A tyrosine sits on a strand of the DUF4440 domain-containing protein from an unclassified Gordonia, in a site that also takes in a partly hydrophobic helix, several arginines and nearby loops. This protein is the target, and the binder is a nanobody.

Target sequence: MLTELARREPLFHQPLTRADFLRQTADDFSETGASGQVYDREFVWSVLAERFASGEPDETGPATDLQVRELAVDTYLVTYALTQGVRRTRRATVWQRRGADWVALYHQGTVVA

Starting nanobody: QVQLQESGGGLVQPGGSLRLSCAASGFTLSNYVMGWFRQAPGKEREFVAASFELAGRTNYADSVKGRFTISTDNAKNTVYLQMNSLNSGDTAVYYCAADWDYTVPWNEARGYAYWGQGTQVTVSS

Here is the predicted structure of the unmutated complex.
């Protein structure tokens, strides 16, 4: 298991600058919500920027049942469970190592009954 | 810590109007997806409307589109449901719901982490 990837989940749980966000995401980064709606990189940043500016604590709890699987050289799938209030989701993030940086390529969440 | 309290329910004649309020505490309303659901006796909880203010987005059930309007007042940390042209099919307990994760399905009750206790709306027959 890669400890560096474990520290990065749940995705974007700590405040970032725009420069850090751009360093940690691919140009075509997207995420698919449990609704099936796709959110592109700029939309994701617009939400994060407002939330970081608000100063409100991220109420996302810790990732549990975290697993890392190497898919290809320098490319990894991270999966985990997340509980937020009464709702539980399963999450998947595809990460790629680029030199000293880790870059998120894709994230998806699914609501567990 | 997160709490939602609905109000504004009551008895109304067909064709009438009501405005429901949901006062939020323990969080900043604009950071959350806010939803309204309703439940008639013996039926499952049904989606009514949702909004996420940071994205400027709203969604409505087909059965209420054009008649109901969801809105927010950030200064009061309150979300509203304006219900017009009410009919007997609108009789239900109405619930306010909230979720921090904007990526969850807004039209499904299981997508929301926090719920109010409900307020009764009765359209007289």
């Amino acid at each position: 298991m890669l400890t560096e990837l474990a520290r990065r989940e749940p995705l974007f749980h700590q405040p970032l600058t725009r420069a850090d966000f751009l360093r940690q995401t691919a140009d075509d980064f997207s995420e698919t919500g449990a609704s099936g709606q796709v959110y592109d990189r700029e939309f994701v940043w617009s939400v994060l920027a407002e939330r970081f500016a608000s100063g409100e604590p991220d109420e996302t709890g810790p990732a549990t049942d975290l697993q890392v699987r190497e898919l290809a050289v320098d490319t990894y799938l991270v999966t985990y469970a997340l509980t937020q209030g009464v709702r539980r989701t399963r999450r998947a993030t595809v990460w790629q190592r680029r030199g000293a940086d880790w870059v998120a390529l894709y994230h998806q969440g699914t609501v567990v009954a | 810590q997160v709490q939602l309290q609905e109000s504004g329910g009551g008895l109304v004649q067909p064709g009438g109007s009501l405005r429901l309020s949901c006062a939020a505490s323990g969080f900043t309303l604009s950071n959350y997806v806010m939803g309204w659901f309703r439940q008639a006796p013996g039926k499952e909880r049904e989606f009514v409307a949702a909004s996420f203010e940071l994205a400027g987005r709203t969604n409505y059930a087909d059965s209420v589109k054009g008649r109901f309007t969801i809105s927010t007042d950030n200064a009061k940390n309150t979300v509203y449901l304006q219900m017009n042209s009410l009919n007997s099919g609108d009789t239900a307990v109405y619930y306010c719901a909230a979720d921090w994760d904007y990526t969850v399905p807004w039209n499904e009750a299981r997508g929301y982490a926090y719920w109010g206790q409900g307020t009764q709306v009765t359209v007289s027959s």

Residues are numbered sequentially along each chain, without an antibody numbering scheme. All structures and binding changes here are computed rather than measured. Each mutant is made from, and compared with, the best design so far, called the template.

The replacement V104H, in CDR3, is predicted to be deleterious. The valine rests against target R87, where a larger, more polar histidine may fit poorly. The mutant cannot be placed reliably, so its contacts are unknown.

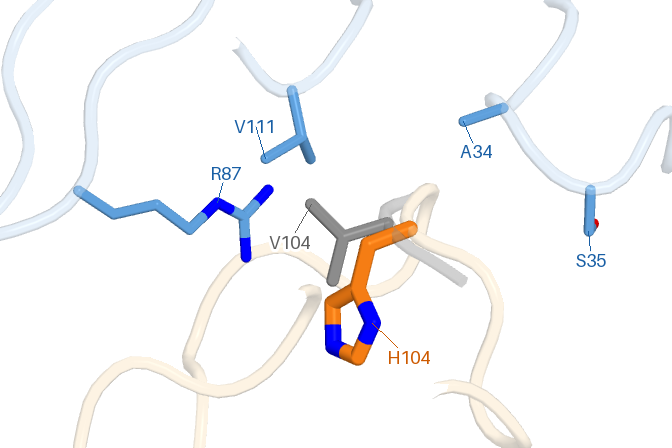
V104H near target A34, S35, R87 and V111, with the old side chain gray, the new one orange and target residues blue. Dashes in these pictures mark polar contacts in a single prediction; the text counts only contacts that most of the models share.

With F52D, in CDR2, computed binding goes down. The phenylalanine lies against V47 on the target helix. The mutant's geometry is uncertain, but a short, charged aspartate is probably a poor partner for that hydrophobic side chain.

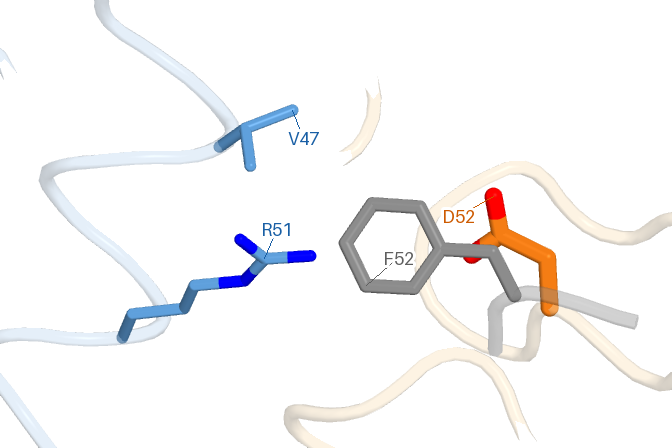
F52D beside target V47 and R51.

W100P, in CDR3, is predicted to be beneficial, and this mutant becomes the template. Tryptophan lies against target R51, D58 and E59, with a backbone hydrogen bond to R51, whereas proline only grazes R51 and Q84. Binder N31 and Y32 lose hydrogen bonds to target S54, E56 and E59. In exchange, binder S30 and N31 engage target E50, and binder A113 pairs its backbone with target V86. The benefit may come from this resettling of the loops.

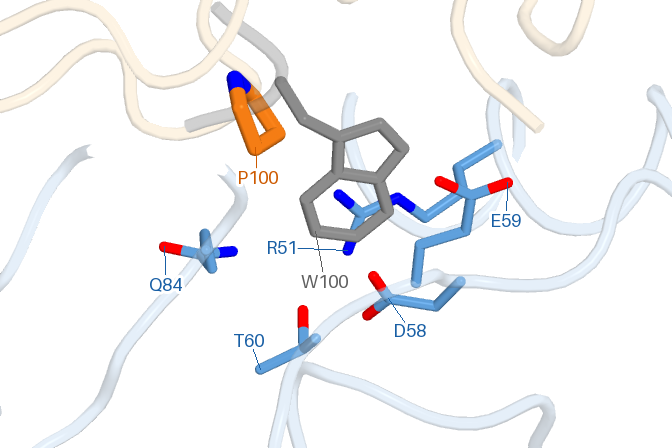
W100P among target R51, D58, E59 and Q84.

Computed binding falls with R110A, in CDR3. The arginine leans on target V111 and hydrogen-bonds to its backbone, while alanine hardly reaches it, which probably accounts for the loss. Binder T103 also comes away from target G33.

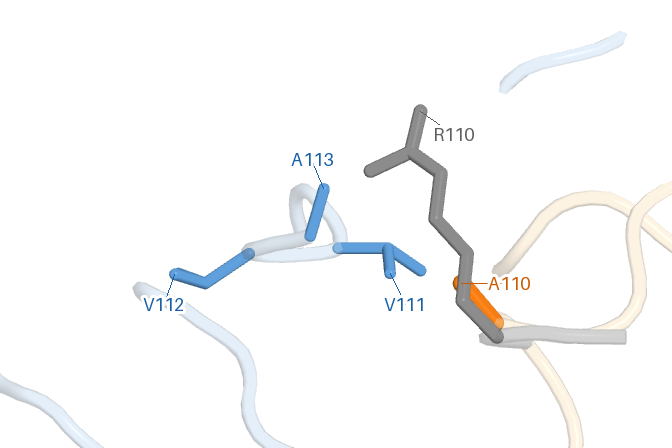
R110A near target V111, V112 and A113.

The CDR2 replacement L54W is predicted to be strongly deleterious. Leucine sits against target V47 and E50. The bulky indole may not fit along this helix, although there is no dependable model of the mutant to confirm a clash.

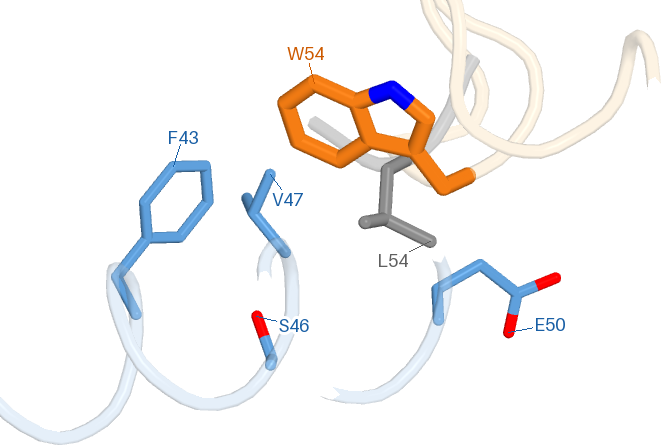
L54W alongside target F43, S46, V47 and E50.

For Y114W, in CDR3, computed binding goes up sharply, and the replacement is carried forward. In the template, tyrosine touches only target G85, whereas tryptophan spreads across E59, Q84 and G85. Binder D99 also gains packing against target R87, and binder Y102 against target E31. The broader ring plausibly helps by covering more surface.

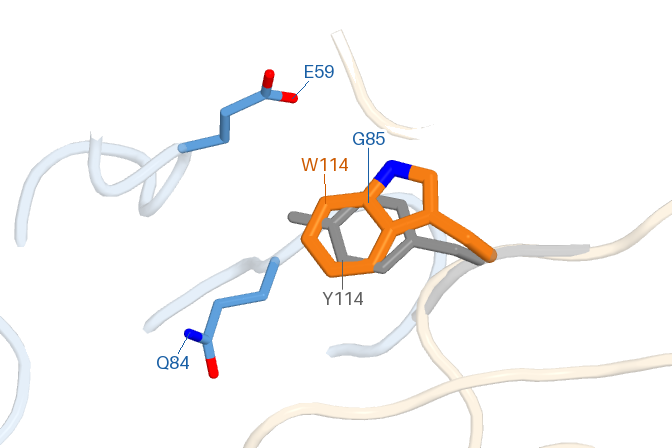
Y114W with target E59, Q84 and G85.

N31T, in CDR1, is predicted to be beneficial and joins the template. Both residues lie against target E50 and R51 and hydrogen-bond to R51 through the backbone, so the contacts do not explain the gain.

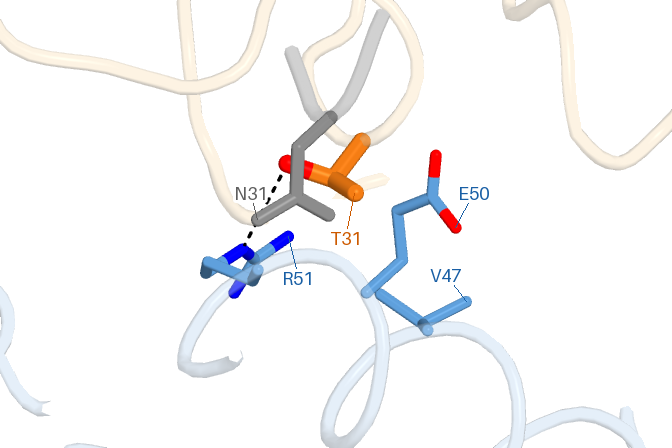
N31T beside target V47, E50 and R51.

With R57K, in CDR2, computed binding drops steeply. Arginine hydrogen-bonds to target Y39, the strand tyrosine, but lysine merely brushes target Q37. Packing is lost between binder T103 and target Y39 and between binder D99 and target R87, although binder T28 gains hydrogen bonds to target E56. Positive charge alone seems insufficient without the reach and shape of the guanidinium group.

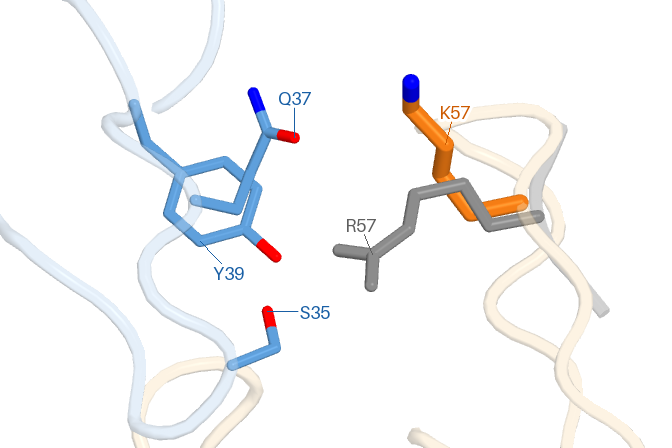
R57K near target S35, Q37 and Y39.

R110A, repeated on the current template, is again predicted to be deleterious. The packing and hydrogen bond with target V111 disappear, this time with no change elsewhere, which points to a local cause.

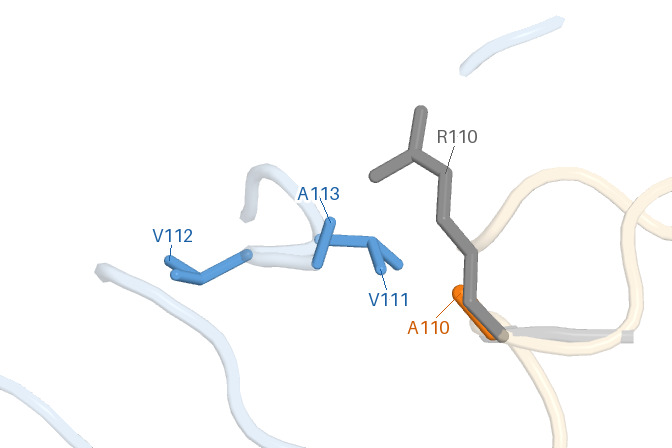
R110A with target V111, V112 and A113.

Computed binding goes down with T31E, in CDR1. Glutamate keeps the contacts with target E50 and R51 and adds a hydrogen bond to S54, while the backbone of binder T28 bonds to target E56. Repulsion from target E50 may outweigh these additions.

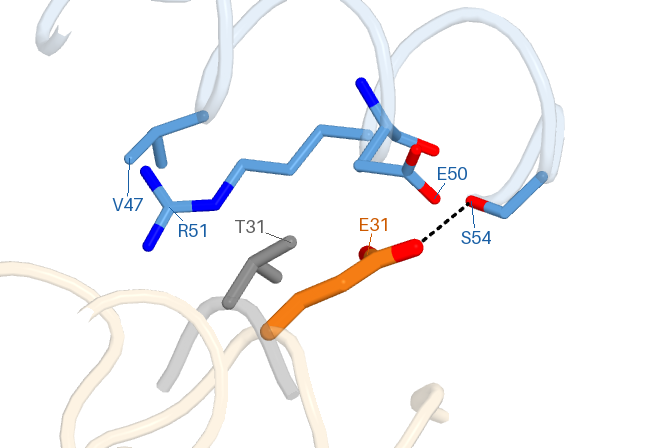
T31E among target V47, E50, R51 and S54.

The neighbouring replacement S30N is predicted to be neutral, and the template keeps serine. Either small polar side chain hydrogen-bonds to target E50, which may make them interchangeable. An added backbone hydrogen bond from binder T28 to target E56 brings no evident benefit.

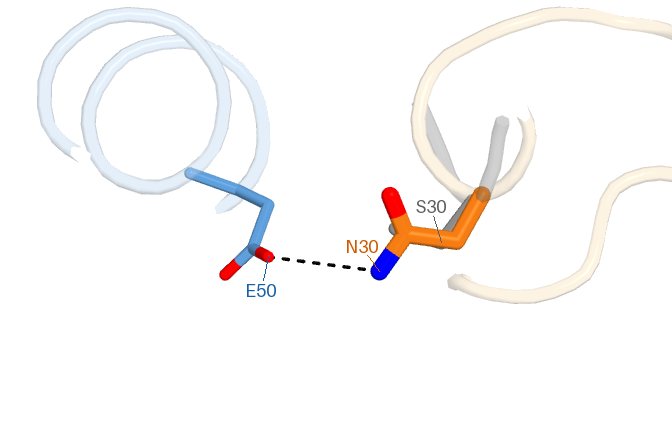
S30N beside target E50.

T103N, in CDR3, sends computed binding far down. Threonine nestles against target E31, G33 and Y39, pairing its backbone with A34. Asparagine retains the G33 and A34 contacts but trades the other packing for a hydrogen bond to E31. Binder D99 also stops packing against target R87, while binder T31 meets target V47. The position seems to need threonine's compact, branched shape more than an extra polar contact.

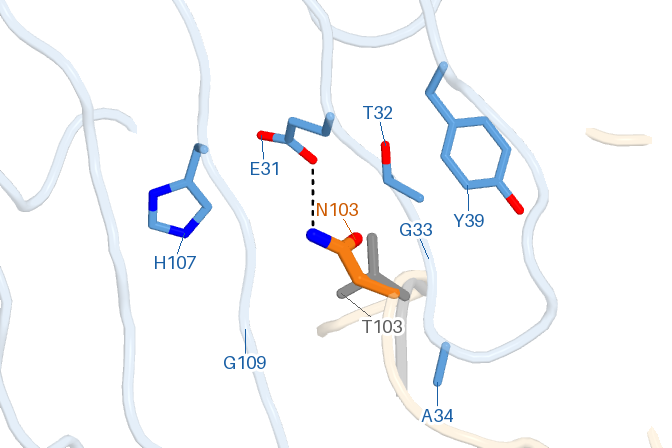
T103N among target E31, G33, A34 and Y39.

The reversion W114Y leaves computed binding about the same, and tryptophan stays in the template. Tyrosine keeps target G85 and gives up E59 and Q84, while binder T28 gains a backbone hydrogen bond to target E56. This sits uneasily with the large predicted gain from Y114W. The binder now carries N31T, which may matter, but the advantage of tryptophan is in doubt.

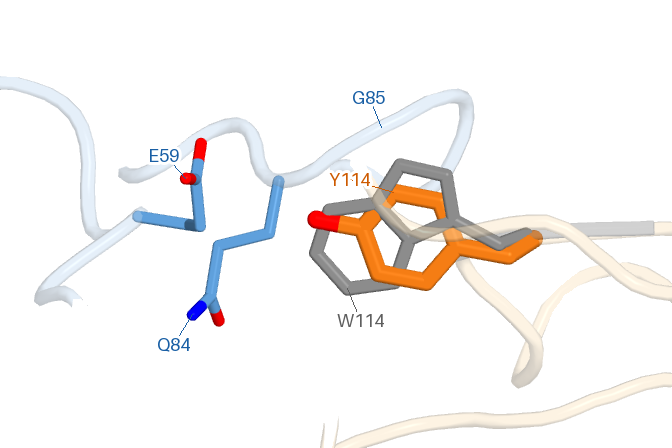
W114Y with target E59, Q84 and G85.

P100E, in CDR3, is predicted to be highly deleterious. Glutamate preserves the backbone hydrogen bond that proline now makes to target R51, and adds a salt bridge to R51 and a hydrogen bond to Q84. Binder W114, however, loses its packing against target Q84. The cost of burying a charge, or of losing proline's rigidity, may exceed what the new bonds return.

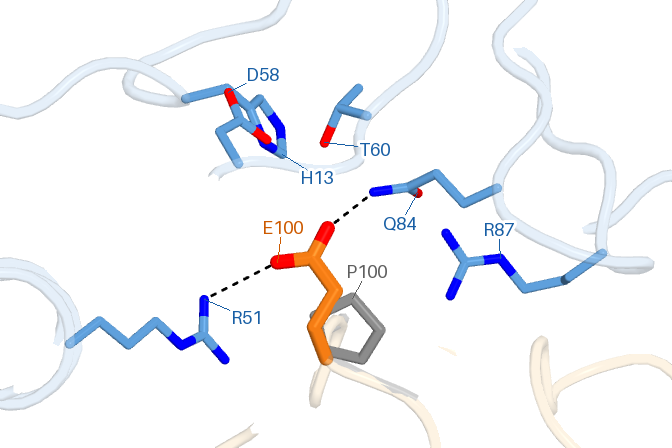
P100E among target R51, D58, Q84 and R87.

A large fall in computed binding follows A113D, in the binder's CDR3. Alanine tucks against target Q84 and pairs its backbone with V86. No trustworthy arrangement emerges for the mutant, but a carboxylate could disturb so close an approach.

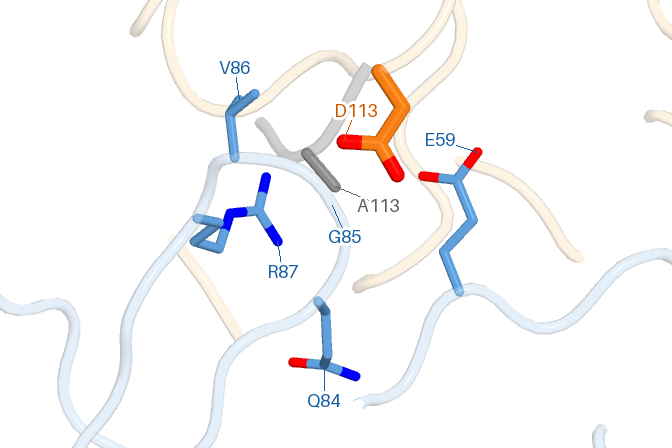
Binder replacement A113D near target Q84, G85, V86 and R87.

D101N, also in CDR3, is predicted to be severely deleterious. Aspartate forms a salt bridge with target R91, whereas asparagine makes only glancing contact with R87 and R91. Because the side chains are nearly the same size, the missing charge is the likely cause.

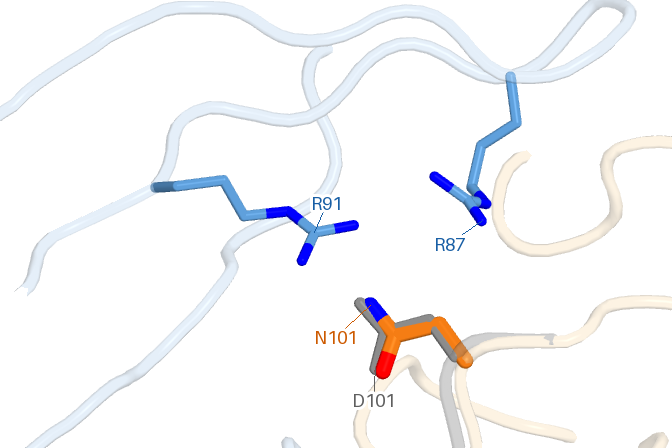
D101N beside target R87 and R91.

With Y102H, the next residue along the loop, computed binding goes down markedly. Tyrosine hydrogen-bonds to target E31 and fits against E31, Y39, F43 and V47, bridging strands and helix. Histidine keeps only Y39, probably being too small and polar to span this surface. Binder R57, D99 and T103 also lose contacts, and new ones from binder P100 and D101 to target R87 do not compensate.

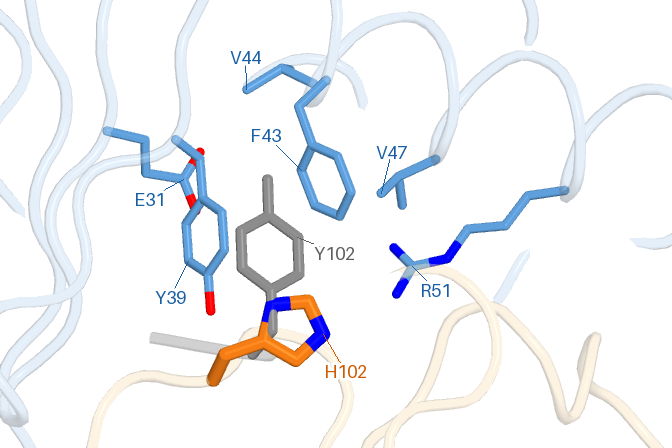
Y102H among target E31, Y39, F43 and V47.

R110I, in CDR3, is predicted to be neutral and is not adopted. Isoleucine loses the hydrogen bond to the backbone of target V111 but still presses against that residue. Taken with the alanine mutants, this suggests that packing matters more here than charge or hydrogen bonding.

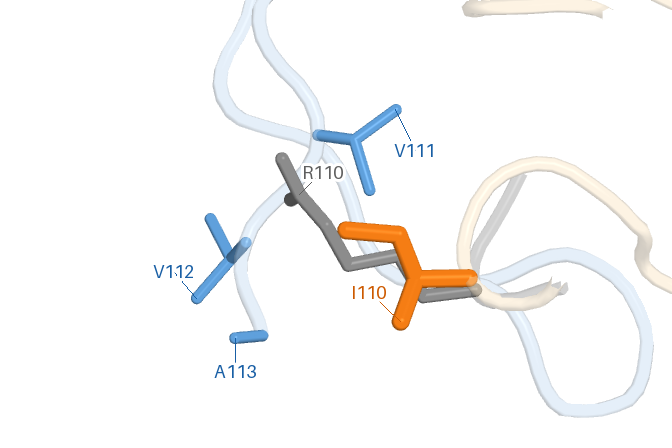
R110I near target V111, V112 and A113.

Computed binding falls heavily with A55V, in CDR2. Both side chains touch target F43, but the mutant lacks the hydrogen bond from binder R57 to target Y39. Valine's extra bulk may shift the loop, breaking the same bond that R57K removes.

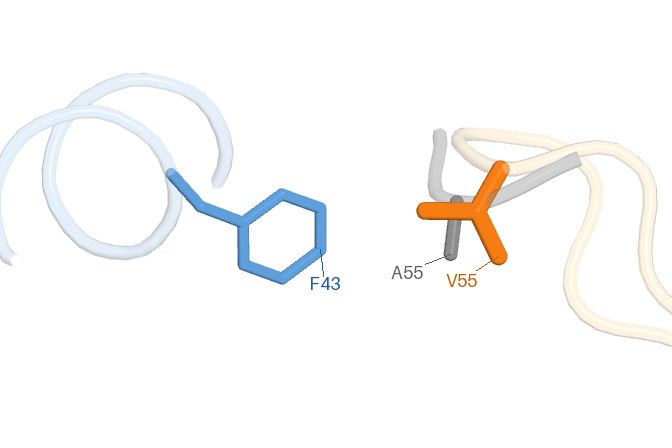
A55V beside target F43.

The best design overall is N31T+W100P+Y114W. Its computed binding is far above that of the starting nanobody, and its interface is predicted with moderate confidence.

Final sequence: QVQLQESGGGLVQPGGSLRLSCAASGFTLSTYVMGWFRQAPGKEREFVAASFELAGRTNYADSVKGRFTISTDNAKNTVYLQMNSLNSGDTAVYYCAADPDYTVPWNEARGYAWWGQGTQVTVSS

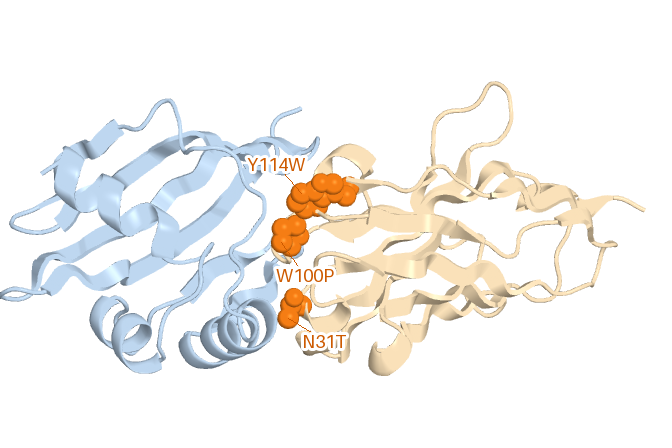
The final complex, with the target pale blue, the binder pale orange and the side chains that differ from the start as orange spheres.

Against this target, the predictions favor a binder whose CDR3 sets a large aromatic residue, Y102, against target E31, Y39, F43 and V47. It is flanked by the acidic D101, paired with target R91, and the compact T103, fitted against the strands. The same loop does best with proline at 100, valine at 104, alanine at 113 and a side chain at 110 large enough to pack against target V111. Tryptophan suits binder position 114, though its edge over tyrosine is uncertain.

Along the target helix, the predictions favor hydrophobic binder residues of matching size, namely F52, L54 and A55, with R57 reaching target Y39. In CDR1, they prefer threonine at 31 and accept serine or asparagine at 30. They disfavor acidic residues at binder positions 31, 52, 100 and 113, added bulk at 54, 55 and 104, and even seemingly conservative replacements at 57 and 101 to 103. An added hydrogen bond or salt bridge is no assurance of better predicted binding, especially when existing packing is lost with it.